The starting design is a 91-residue minibinder that sits against a mostly loop-built surface of its target, a thioredoxin-dependent peroxiredoxin from Actinomycetota.

Target sequence: MKQGDLAPDFTLPDDTGTPRSLSDLLADGPVVLFFYPAAMTSGCTAESCHFRDLAAEFAEAGAQRVGISPDTVDRQAEFSAAHGFDYPLLSDPDGTVARLFDVRRRFGPLLTRRQTFVIDTDRTVLAVIKSELRMSVHADEALKALRARA

Starting binder sequence: SRKEYERVVDRLVKGFKKLGVKDEKTMRRKLRELEPYGRAMAKFADKLERAIAAGEKKLLREVKKAMENAMESDSEEDRNDFLYSLDHFAQ

The binder's fifth helix supplies most of the interface. Its Glu77, Asp78 and Asp81 face a basic patch formed by target Arg105, Arg106, Arg113 and Lys130, while its later turns lie against target Pro109, Leu110 and Leu133. Helices 4 and 5 both meet target Phe107, and the binder's loop residue Tyr37 touches target Leu133. Every structure here, like every gain, loss or unchanged result, is a computational estimate rather than a measurement. Each step makes one swap in the binder and is compared with the reference, the best design up to that point.

## Step 1: Asp81Pro

Asp81, in helix 5, forms salt bridges with target Arg105 and Arg113, hydrogen-bonds to the backbone of target Arg106 and rests against target Phe107. With proline there, the design ranks far worse, and the starting design remains the reference. No reliable bound arrangement emerges, so new contacts cannot be assigned. Proline removes the charge and tends to disrupt helices, and either effect could contribute.

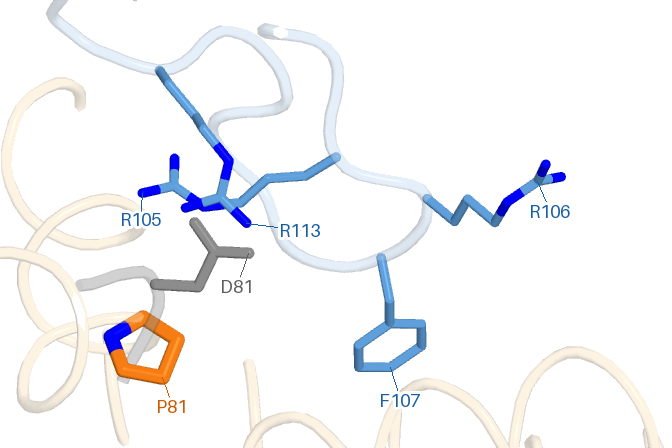
Asp81Pro beside target Arg105, Arg106, Phe107 and Arg113, with the old side chain gray, the new one orange and target residues blue. Dashes in these pictures mark polar contacts in a single prediction; the text counts only contacts that most of the models share.

## Step 2: Glu77Asp

Glu77, early in helix 5, lies against target Arg113 and pairs with target Lys130. Predicted affinity rises with aspartate, and this design becomes the reference. Asp77 keeps both contacts and adds a salt bridge to target Arg113 and a hydrogen bond to target Gln115, though it nears the like charge of target Asp102. Binder Asp78 also gains a bridge to that arginine while losing touch with target Phe107. The shorter acid may fit the basic patch better in this particular design.

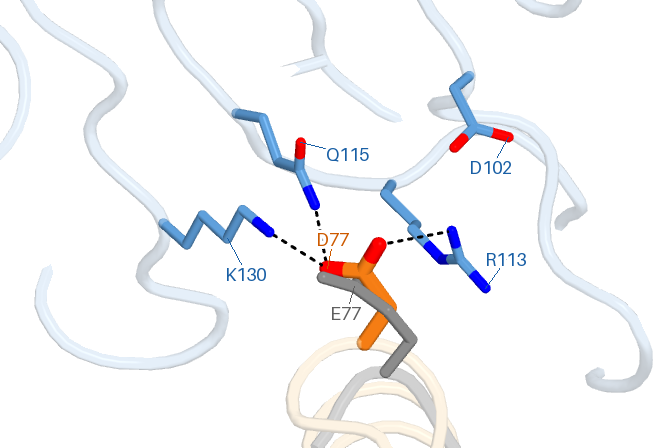
Glu77Asp among target Asp102, Arg113, Gln115 and Lys130.

## Step 3: Phe82Val

Phe82, in helix 5, only grazes target Phe107. The valine variant is predicted to bind worse and is set aside. Val82 has no consistent contact with the target, although binder Ala66 now meets target Phe107. Such a light lost contact hardly explains the result. The ring may also support the binder's own packing, and valine's branched side chain is less suited to a helix.

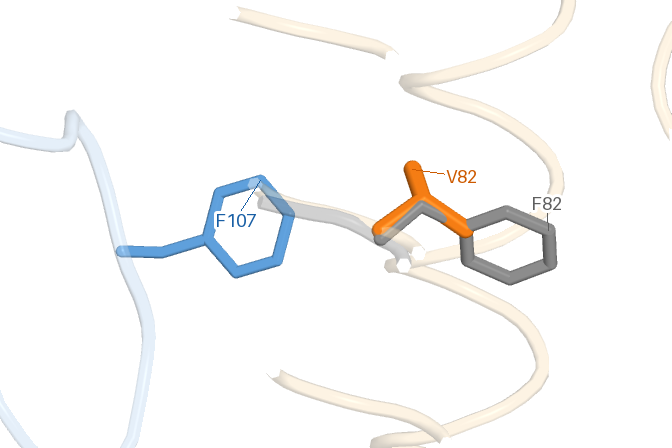
Phe82Val next to target Phe107.

## Step 4: Asp81Gln

In the reference, Asp81 bridges target Arg105 and Arg113, touches target Phe107 and sits near the negative charge of target Glu132. Glutamine ranks far lower and is not kept. The binder can no longer be placed on the target with confidence. Since glutamine is polar and comfortable in helices, the loss probably reflects the missing charge or the extra length.

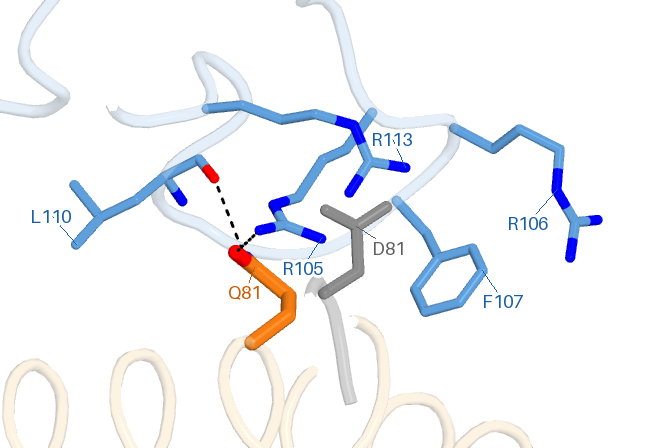
Asp81Gln with target Arg105, Arg106, Phe107, Leu110 and Arg113.

## Step 5: Asn69Leu

Asn69, in helix 4, leans on target Phe107. Swapping it for leucine leaves the ranking about the same, so the reference stands. Leu69 touches the same ring, and binder Ala66 gains contact with it too. A more hydrophobic side chain at position 69 seems to add little.

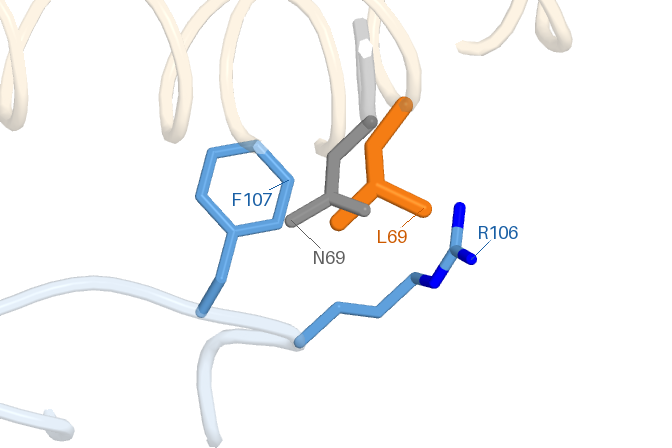
Asn69Leu near target Arg106 and Phe107.

## Step 6: Tyr84Ala

Tyr84, in helix 5, spreads across target Pro37, Arg105, Pro109, Leu110 and Glu132. With alanine, the design is predicted to bind far better and becomes the reference.

Ala84 touches only target Glu132, but contacts appear elsewhere: binder Asp78 with target Phe107, binder Asn80 with target Glu132, and binder Phe89 with target Pro109. Binder Asp81 is also no longer close to the like charge of target Glu132. A plausible reading is that the bulky ring, despite all it touches, keeps the helix from settling against the target's loops.

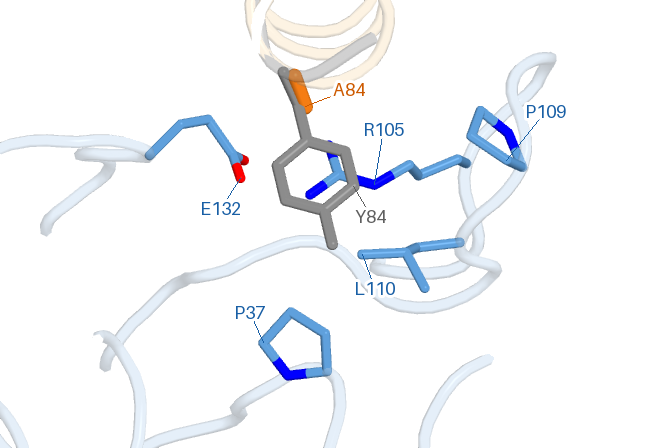
Tyr84Ala amid target Pro37, Arg105, Pro109, Leu110 and Glu132.

## Step 7: Asp81Met

Asp81 now pairs with target Arg105 and Arg113, contacts target Phe107 and hydrogen-bonds to the backbone of target Arg106. Predicted affinity falls steeply with methionine, and the reference is unchanged. The modelled complex is too uncertain to read contacts from. A nonpolar side chain presumably cannot stand in for a carboxylate among these positive charges.

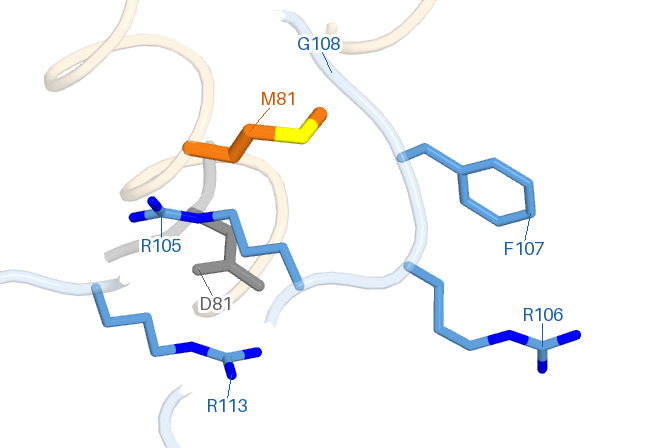
Asp81Met alongside target Arg105, Arg106, Phe107, Gly108 and Arg113.

## Step 8: Asn69Ala

Asn69 touches target Phe107 and, in this comparison, makes a backbone hydrogen bond to target Arg106. Alanine ranks about level with the reference and is not carried forward. Ala69 still meets the target's ring, the hydrogen bond is absent, and binder Asp81 gains packing against target Arg113. Neither the amide side chain nor that bond appears to matter much.

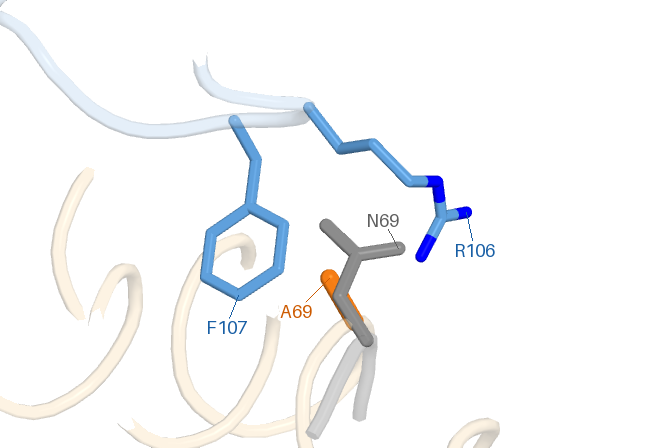
Asn69Ala beside target Arg106 and Phe107.

## Step 9: Asp81Thr

Threonine takes the place of Asp81, whose target partners are Arg105, Arg113, Phe107 and the Arg106 backbone. The design ranks far worse, so aspartate stays.

Thr81 hydrogen-bonds to target Arg105 and still touches target Phe107, but the salt bridges and the bond to the backbone are gone. Binder Asn69 and Asp78 each lose a contact with target Arg106, and binder Asp77 loses its bond to target Gln115. New contacts from binder Ser85 to target Pro109 and binder His88 to target Leu110 evidently do not compensate. Since even a small polar residue falls short, charge is probably what this position needs.

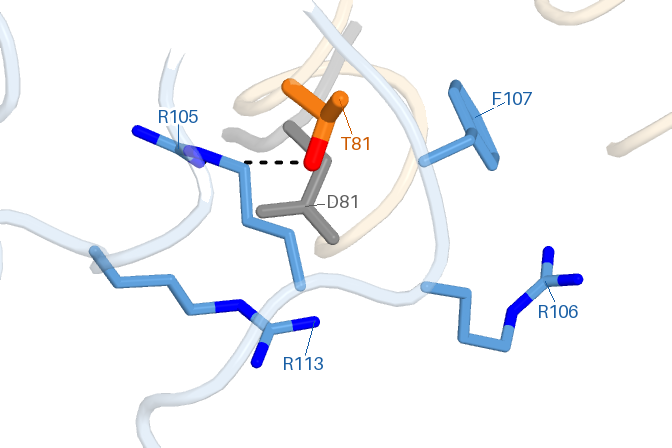
Asp81Thr facing target Arg105, Arg106, Phe107 and Arg113.

## Step 10: Ala66Val

Ala66, in helix 4, makes only glancing contact with target Phe107. Valine ranks higher, and the swap joins the reference. Val66 sits against the ring, while binder His88 gains contact with target Leu110. The added methyl groups likely fill space beside the aromatic side chain that alanine leaves open.

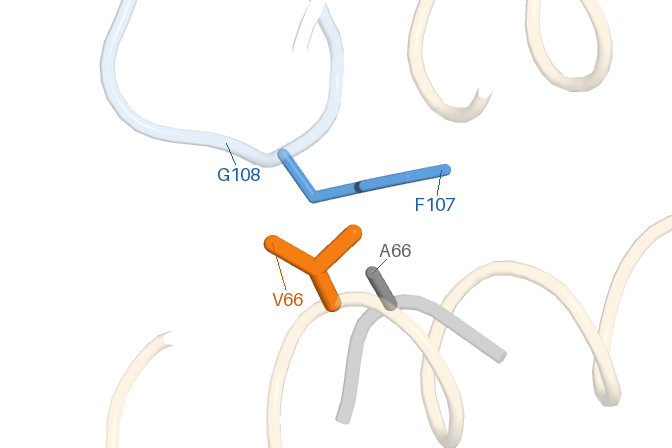
Ala66Val with target Phe107 and Gly108.

## Step 11: Asn69Asp

With Val66 in place, binder Asn69 contacts only target Phe107. Predicted affinity holds roughly steady with aspartate, and the reference keeps asparagine. Asp69 makes the same contact and forms no salt bridge, which may be why the extra charge brings no benefit despite the target's basic patch.

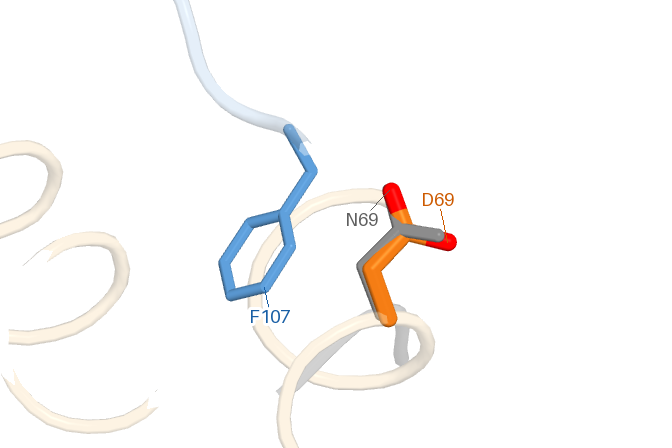
Asn69Asp next to target Phe107.

## Step 12: Asp77Glu

Asp77 bridges target Arg113 and Lys130 and hydrogen-bonds to target Gln115. Returning it to glutamate makes little difference to the ranking, so Asp77 is retained.

Glu77 still touches target Arg113 and pairs with target Lys130, but the hydrogen bond disappears, as do the bridges from binder positions 77 and 78 to that arginine. A new salt bridge between binder Glu72 and target Arg106 may offset these losses. Aspartate's advantage in step 2 thus seems to depend on the surrounding sequence, which now includes Val66 and Ala84.

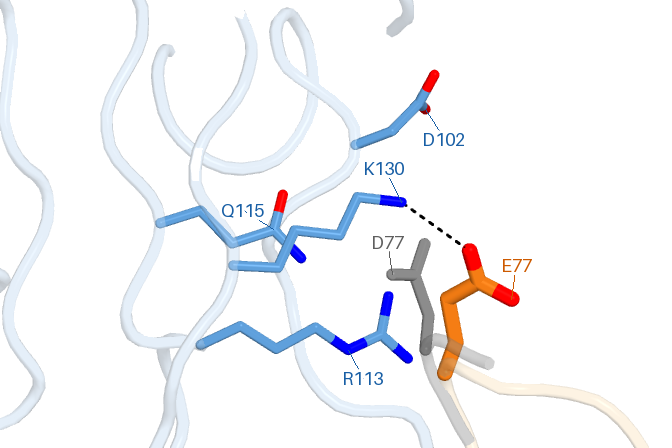
Asp77Glu among target Asp102, Arg113, Gln115 and Lys130.

## Step 13: Asn69Ala

Asn69, resting on target Phe107, is swapped for alanine, this time with binder Val66 nearby. The two designs rank about equally, and the reference stays. Ala69 keeps the ring contact and makes a backbone hydrogen bond to target Arg106. That bond needs no particular side chain, and its coming and going suggests it counts for little.

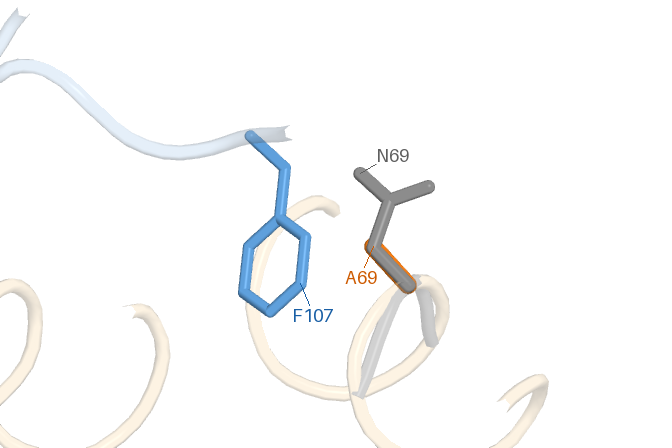
Asn69Ala near target Phe107.

## Step 14: Asp78Trp

Asp78, in helix 5, lies against target Arg106 and Phe107 and forms salt bridges with target Arg106 and Arg113. The tryptophan variant is predicted to bind far worse and is dropped. Trp78 merely brushes target Phe107. Binder Tyr37 also parts from target Leu133, and binder Asp77 loses its bond to target Gln115. Lost charge pairing and added bulk are both plausible causes, and this swap cannot separate them.

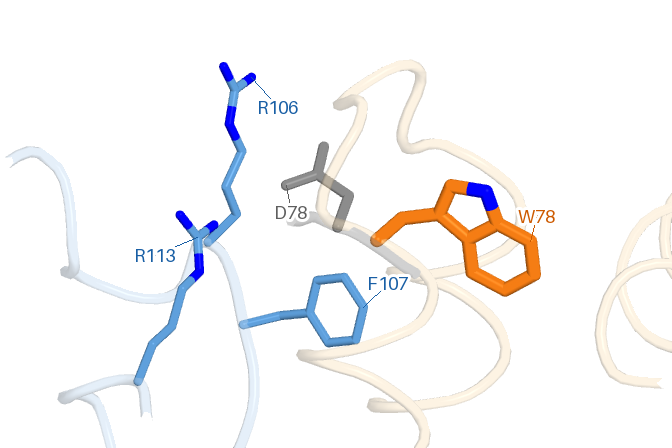
Asp78Trp beside target Arg106, Phe107 and Arg113.

## Step 15: Asn80His

Asn80, in helix 5, touches target Glu132. Histidine leaves predicted affinity essentially unchanged and is not adopted. His80 reaches target Lys130 as well as Glu132, and binder Tyr37 picks up target Arg134. Meanwhile, binder Asp77 loses its bond to target Gln115, and binder Asp78 its bridge to target Arg113. These changes may cancel, or each may be minor.

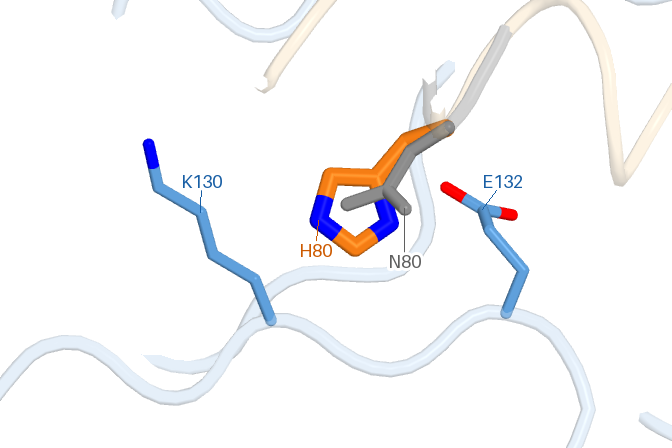
Asn80His with target Lys130 and Glu132.

## The resulting design

The best design overall carries Ala66Val, Glu77Asp and Tyr84Ala. It ranks far higher than the start, and its interface is predicted with confidence.

Final binder sequence: SRKEYERVVDRLVKGFKKLGVKDEKTMRRKLRELEPYGRAMAKFADKLERAIAAGEKKLLREVKKVMENAMESDSEDDRNDFLASLDHFAQ

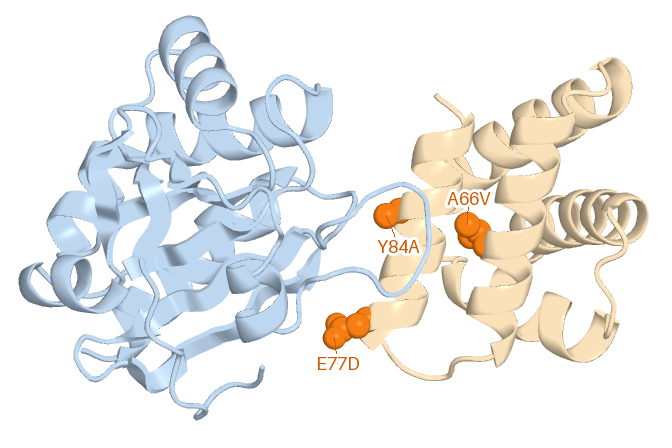
The whole final complex, with the target pale blue, the binder pale orange and the side chains that differ from the start as orange spheres.

The predictions favor a cluster of acids on helix 5 facing the target's basic patch. Binder Asp81 has the strongest support: it pairs with target Arg105 and Arg113, and proline, glutamine, methionine and threonine all rank far lower. Binder Asp78, pairing with target Arg106 and Arg113, also looks important, though only tryptophan is compared with it. At position 77, aspartate ranks better than glutamate in one setting and level with it in another.

Around target Phe107, the predictions favor hydrophobic side chains of sufficient size, with valine over alanine at binder position 66 and phenylalanine over valine at 82. At 84 they strongly prefer small alanine to tyrosine. Position 69 tolerates leucine, alanine or aspartate, and 80 tolerates histidine, all without gain. On this computed evidence, the things to avoid are an uncharged residue at 81, a bulky neutral one at 78, trimming the ring at 82 and crowding the target's loops with a large side chain at 84.